# Reshaping a minibinder interface, mutant by mutant

The starting design is a 93-residue helical minibinder against a formylmethanofuran dehydrogenase subunit E domain-containing protein from Thermodesulfobacteriota. Every structure and binding outcome here is a computational prediction, not a measurement.

Target sequence: MRSDASPELFDLLARLHGHRCPMSILGARLGLAAVEALAPLPDRKRRGRYLHRTCALDGVQVTTGCTLGNGNLEVVPRGRHRLELGLEGEPLRVAAELTEEALARGRAWLEAGRDEAILRALERCDPDEILRVERIG

Starting binder: MSEEEILDKLINNGEVIFFLETKDTAEELRKMIKSLIKQLGIDYDVDSLSDDEIKEMARKLIRLQLKRLDKYDKEEVEEYKEMLREKIEKLSN

A model of the two together, with the target as the first chain:
Amino acid sequence: MRSDASPELFDLLARLHGHRCPMSILGARLGLAAVEALAPLPDRKRRGRYLHRTCALDGVQVTTGCTLGNGNLEVVPRGRHRLELGLEGEPLRVAAELTEEALARGRAWLEAGRDEAILRALERCDPDEILRVERIG
Amino acid sequence: MSEEEILDKLINNGEVIFFLETKDTAEELRKMIKSLIKQLGIDYDVDSLSDDEIKEMARKLIRLQLKRLDKYDKEEVEEYKEMLREKIEKLSN
């Protein structure tokens, strides 16, 4: 069973992002899952592509260390909630993509008046409920 | 604040992009826009807009997103651009 993301991470994300929302949290969940699937690294040499331009970018950046600022994150808005990750200088190796259930929970948050309980559930739920991971290279 | 300035602030917000893509009716769009304008601290009376005006505001936002996609390789974004164009057509009925 995969461990939950730490509360300290989501506090940091909220400060960076400026508010709490489903996409920022789900971006962090994608990043944590992709990093885990990529395997332990001796150094900070990841590179990534995110296939949309939403609030998820801040969650991806904070968990993967791939940022626009350090040049290791590419954003290609194909309308997919998908992170592709690998080692710098190598083909991308893994992908993490949100499920329709994750997107439905994000939509429900706004309809429920920005209910904080929905955000906490997204932080803590089993990754298999909200994302899928695959090897791609 | 002009309509143009409001639209620019909205489309630069990644939350707007996610919700704009998933809402289809004037009622849904009005609710989304009201919530986001309030979150952004913009003083604008969304309830004074007709349903047609709300849909036009949404279409303008989607057209802004389409324009922002022009800086990417065509092959990379064409499927997404097609989805956005279909969304504009849906909002025109």
């Amino acid at each position: 069973m995969r461990s939950d993301a730490s509360p300290e991470l989501f506090d940091l994300l909220a400060r960076l992002h400026g508010h709490r929302c489903p996409m920022s949290i789900l971006g962090a969940r994608l990043g944590l899952a992709a990093v885990e699937a990529l395997a332990p690294l001796p150094d900070r040499k990841r590179r990534g592509r995110y296939l949309h331009r939403t609030c998820a970018l801040d969650g991806v950046q904070v968990t993967t260390g791939c940022t626009l600022g350090n040049g290791n994150l590419e954003v290609v808005p194909r309308g997919r909630h998908r992170l592709e990750l690998g080692l710098e200088g190598e083909p991308l190796r893994v992908a993490a993509e949100l499920t329709e259930e994750a997107l439905a929970r994000g939509r429900a948050w706004l309809e429920a008046g920005r209910d904080e309980a929905i955000l906490r559930a997204l932080e803590r739920c089993d990754p298999d409920e909200i994302l899928r991971v695959e090897r791609i290279g | 604040m002009s309509e143009e300035e409001i639209l620019d602030k909205l489309i630069n917000n990644g939350e707007v992009i996610f919700f704009l893509e998933t809402k289809d009716t004037a009622e849904e769009l009005r609710k989304m826009i009201k919530s986001l304008i309030k979150q952004l601290g913009i003083d604008y009376d969304v309830d004074s807009l007709s349903d047609d005006e709300i849909k036009e505001m949404a279409r303008k936002l989607i057209r802004l997103q389409l324009k922002r996609l022009d800086k990417y390789d065509k092959e990379e974004v064409e499927e997404y651009k097609e989805m956005l164009r279909e969304k504009i057509e849906k909002l025109s009925n």

Binder helix 2 lays Phe18 and Phe19 against the target helix spanning Leu103 to Glu111, while helix 3 reaches target Leu110, Glu111 and Arg114. Binder helices 4 and 5 meet a second patch around target Pro77. Each mutant is compared with the parent sequence, meaning the best design so far, and only improvements are carried forward.

## 1. F19I

With F19I in place, the binder is predicted to underperform the parent sequence. Binder Phe19 rests against target Gly106, Trp109 and Leu110, whereas isoleucine only grazes Leu110. The shorter, branched side chain probably cannot cover the surface as a ring does.

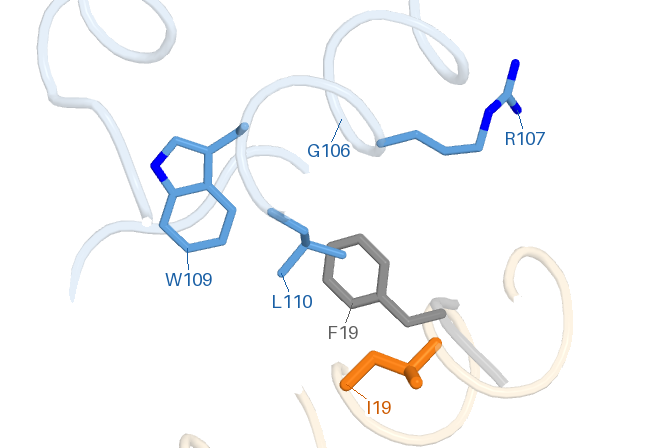
F19I beside target Gly106, Trp109 and Leu110, with the old side chain gray, the new one orange and target residues blue. Each close-up shows one of several predicted models, with close polar atoms joined by dashes; the text counts only contacts that most of the models share.

## 2. N13F and K31V

One would expect this mutant to bind more weakly than the parent. Phe13, in a binder loop, gains packing against target His19, but Val31 in helix 3 loses the lysine's salt bridge to target Glu111. The loss may outweigh the gain, though neither substitution is isolated.

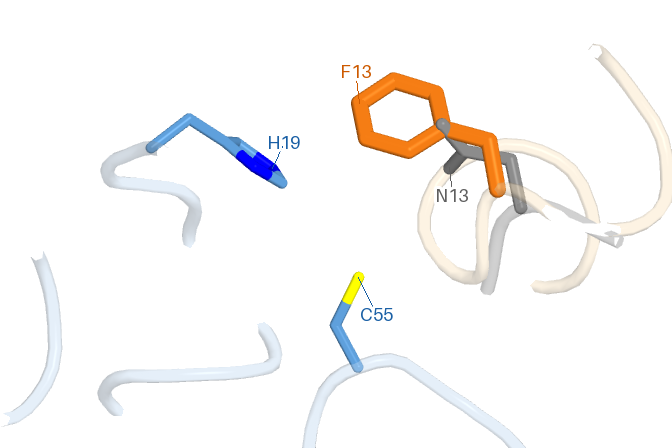
N13F near target His19 and Cys55.

## 3. I17S and K23R

I17S with K23R leaves predicted binding about as it is, so neither is kept. Binder position 17 in helix 2 only skims the target either way. Loop residue Arg23 preserves the salt bridge to target Glu111 and adds contact with Leu110, while binder Glu76 loses its bridge to target Arg78.

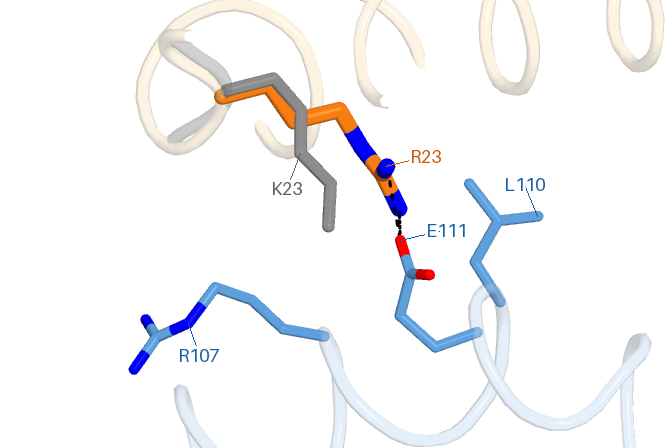
K23R with target Arg107, Leu110 and Glu111.

## 4. F19R

When introduced into this binder, F19R severely impairs predicted binding. The mutant cannot be placed reliably on the target. A likely reason is that charged arginine suits the nonpolar surface of target Trp109 and Leu110 poorly.

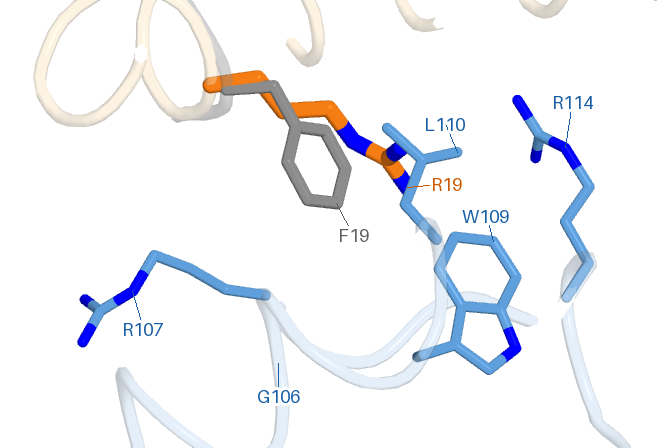
F19R laid onto the parent's pose, near target Gly106, Trp109 and Leu110.

## 5. G14N

Our model estimates that G14N diminishes binding. Gly14 in binder helix 2 lies lightly against target Arg53, Thr54 and Cys55. Asparagine presses on them, and binder Glu15 loses its packing against target Trp109. The added contact may therefore represent crowding.

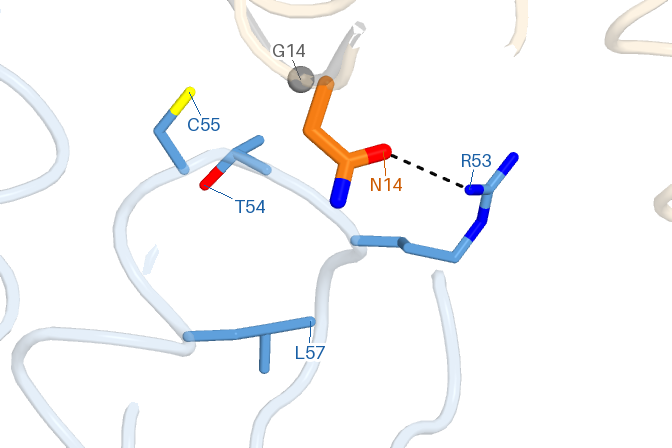
G14N beside target Arg53, Thr54 and Cys55.

## 6. V77F

With V77F in place, the binder is predicted to fall far behind the parent. Val77 in binder helix 5 sits against target Pro77, and phenylalanine leaves no dependable arrangement of the complex. The ring is plausibly too large for this space.

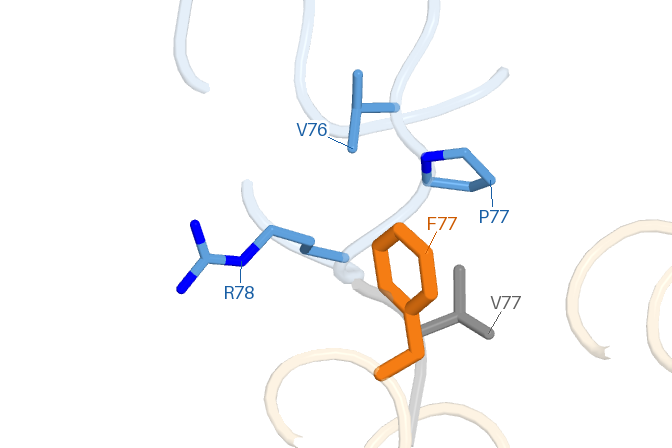
V77F near target Val76, Pro77 and Arg78.

## 7. F18Y

One would expect the F18Y mutant to bind more weakly. Binder Phe18 nestles among target Met23, His81, Leu103, Gly106 and Arg107. Tyrosine adds hydrogen bonds to the backbone of Leu103 and Arg107 but gives up packing against His81 and Arg107. Accommodating the hydroxyl apparently costs more than those bonds return.

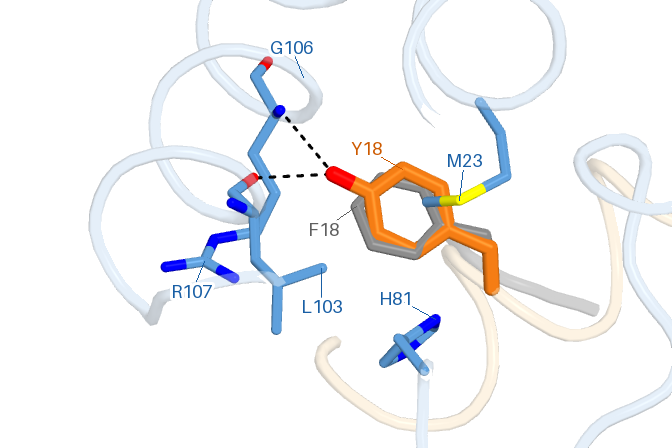
F18Y among target Met23, His81, Leu103, Gly106 and Arg107.

## 8. F19Y

F19Y strengthens predicted binding and enters the parent sequence. Binder Tyr19 still covers target Gly106 and Leu110, trades Trp109 for Arg107, and hydrogen-bonds to the Gly106 backbone. Unlike its neighbor, this position seems to have room for a hydroxyl while keeping its ring well packed.

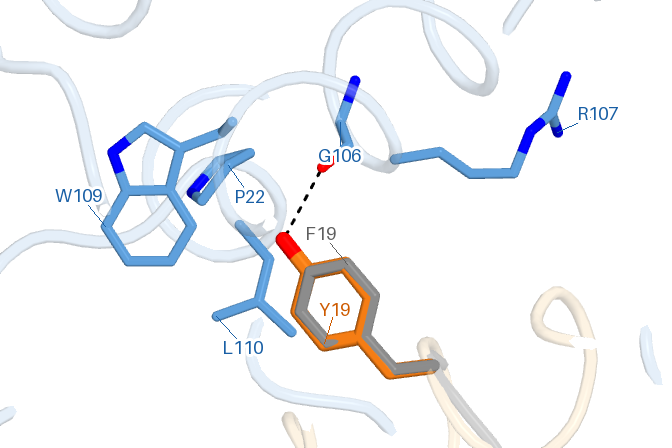
F19Y with target Gly106, Arg107, Trp109 and Leu110.

## 9. T22I and K31L

Introduced together, T22I and K31L improve predicted binding, and both are kept. Ile22 in binder helix 2 retains threonine's contact with target Arg107, adds a backbone hydrogen bond to it, and reaches Leu103. Binder Leu31 replaces a salt bridge with packing against target Leu110 and Glu111, which the shorter valine did not achieve.

Binder Asp24 and Glu28 also gain salt bridges to target Arg107, although binder Tyr19 loses its hydrogen bond. Broader nonpolar coverage is a reasonable explanation, but the credit cannot be divided.

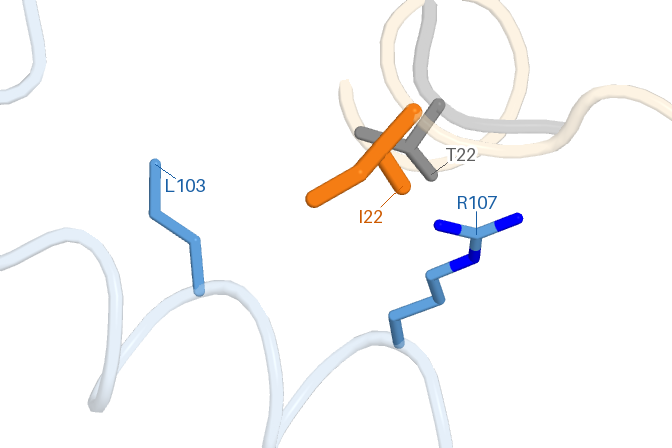
T22I beside target Leu103 and Arg107.

## 10. Q65R and E76D

Our model estimates that this pair greatly diminishes binding. Glu76 in binder helix 5 bridges to target Arg49 and Arg78, while the shorter aspartate keeps only the Arg78 bridge. Arg65 in helix 4, where glutamine had no lasting contact, brings positive charge near target Arg53. Either change could contribute.

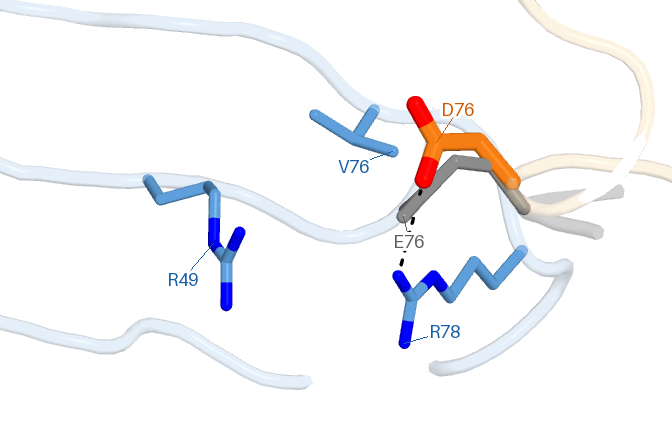
E76D with target Arg49, Val76 and Arg78.

## 11. N12K and E28Q

With N12K and E28Q in place, predicted binding falls far below the parent's. Position 12 in binder helix 1 loses its backbone hydrogen bond to target Arg53. Position 28 in helix 3 exchanges a salt bridge to target Arg107 for a hydrogen bond to Glu111. Both substitutions shift the charge toward positive near target arginines, which is probably unfavorable.

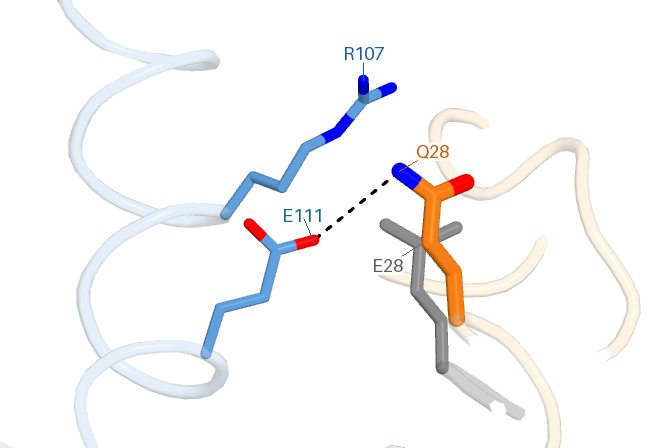
E28Q near target Arg107 and Glu111.

## 12. F18G and Q39E

One would expect this mutant to bind far more weakly, and its placement is uncertain. Glycine removes the binder ring lying against target Met23, His81 and Leu103, and can destabilize a helix. Gln39 in helix 3 only brushes the target in the parent, so F18G is the likelier cause, though it is not tested alone.

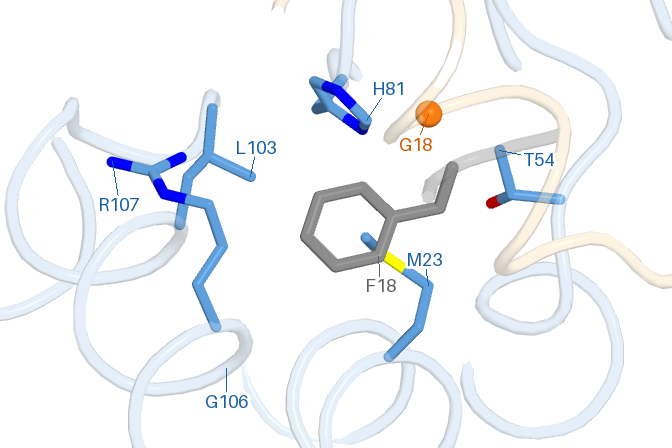
F18G among target Met23, His81, Leu103 and Gly106.

## 13. E76D

E76D alone weakens predicted binding. Binder Asp76 again holds target Val76 and Arg78 but misses Arg49, suggesting that glutamate's reach matters. The drop is smaller than in mutant 10, which implies that Q65R adds to the harm there.

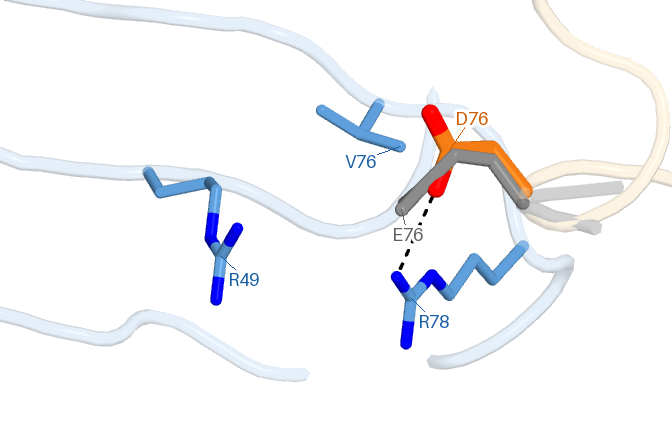
E76D beside target Arg49, Val76 and Arg78.

## 14. E15V and I17E

When introduced into helix 2, E15V and I17E sharply impair predicted binding, leaving no trustworthy model of the complex. In the parent, binder Glu15 lies loosely near target His19 and Trp109, and binder Ile17 near target His52 to Thr54. Such light contacts do not explain so large a loss.

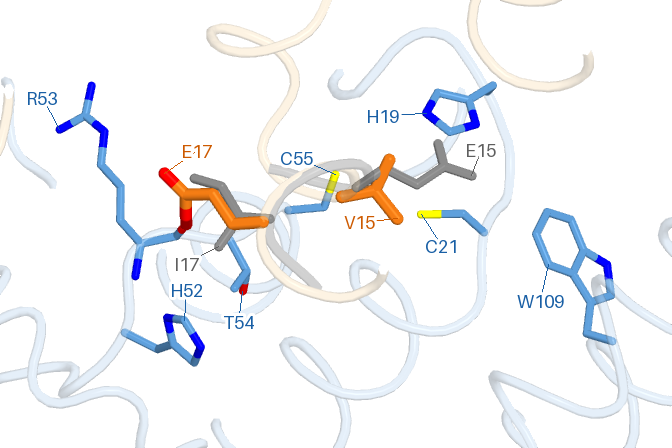
I17E and E15V near target His19, His52, Arg53 and Trp109.

## 15. I22W

Our model estimates that I22W greatly reduces binding. Tryptophan still meets target Leu103 and Arg107, but Arg107 loses its hydrogen bond with this position's backbone and its salt bridges with binder Asp24 and Glu28. The bulky ring may disrupt that network.

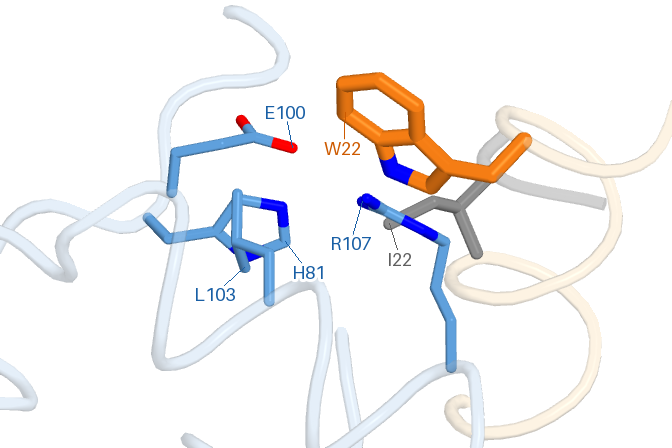
I22W with target His81, Glu100, Leu103 and Arg107.

## 16. K23M and R68H

With K23M and R68H in place, the binder is predicted to outbind the parent, and both are kept. His68 in binder helix 4 makes no lasting contact but removes a positive charge beside target Arg53. Binder Met23 gives up lysine's bonds to target Arg107 and Glu111.

Elsewhere, binder Tyr19 regains its hydrogen bond to target Gly106, and binder Glu15 forms one to target His19. Relief of repulsion may explain the gain, but neither substitution is isolated.

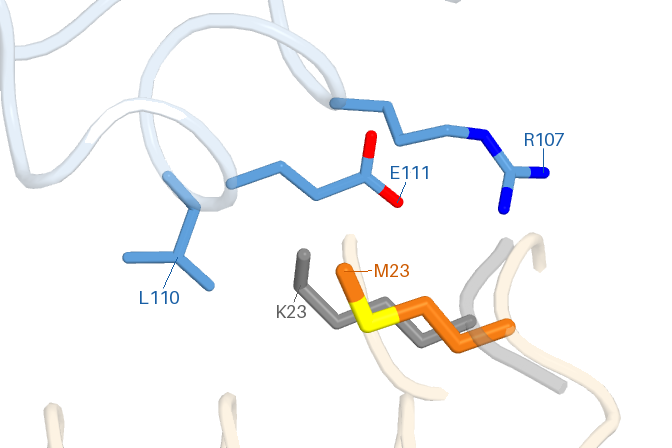
K23M near target Arg107, Leu110 and Glu111.

## 17. E76Y and Y80L

One would expect this mutant to bind much more weakly, and no reliable bound structure emerges. In the parent's helix 5, Glu76 contacts target Val76 and Arg78, while Tyr80 lies across target His52, Arg78 and Gly79. Losing the acid, the broad ring or both could undo this patch.

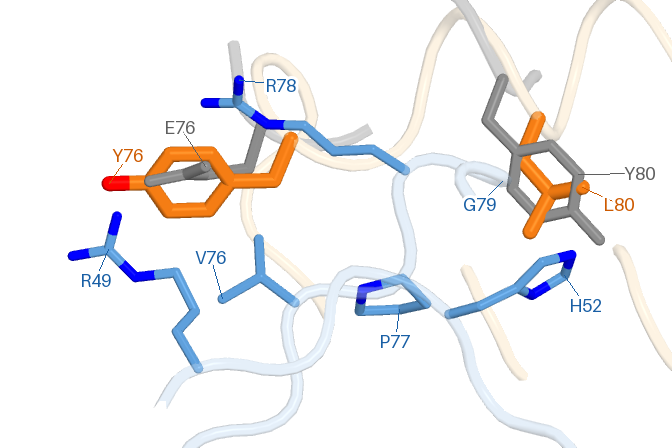
Y80L and E76Y with target His52, Val76, Arg78 and Gly79.

## The resulting design and what the target favors

The best design is mutant 16, carrying F19Y, T22I, K23M, K31L and R68H. It is predicted to bind far better than the starting design, with a confidently modelled interface.

Final binder: MSEEEILDKLINNGEVIFYLEIMDTAEELRLMIKSLIKQLGIDYDVDSLSDDEIKEMARKLIRLQLKHLDKYDKEEVEEYKEMLREKIEKLSN

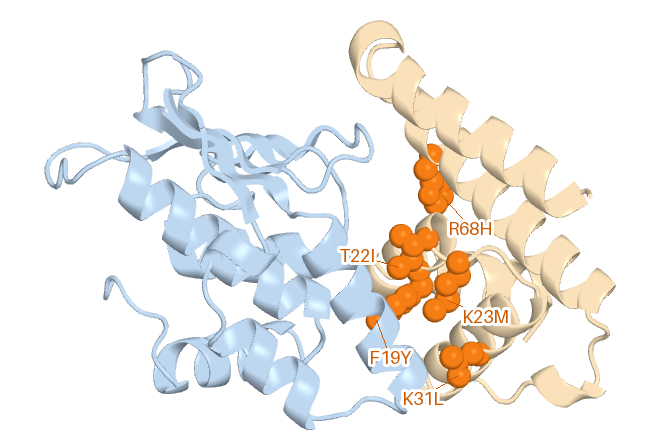
The final complex, with the target pale blue, the binder pale orange and side chains that differ from the start as orange spheres.

Against the target helix, the predictions favor two aromatic binder residues: phenylalanine at 18 and tyrosine at 19. Around them, they favor medium-sized nonpolar side chains at 22 and 31, tested as a pair, and an acid at 28 facing target Arg107. Binder Met32 covers target Leu110, and binder Ser35 and Gln39 hydrogen-bond to target Arg114.

At the second patch, the favored binder keeps glutamate at 76, a compact valine at 77 and tyrosine at 80, although Tyr80 is never changed alone. Near target Arg53, it keeps Asn12 and Gly14 and sheds the arginine at 68.

The predictions argue against extra bulk at binder positions 14 and 77, tryptophan at 22, removing either central ring, and adding positive charge near the target's arginines. A new contact seems to help only when the surrounding interface can accommodate it.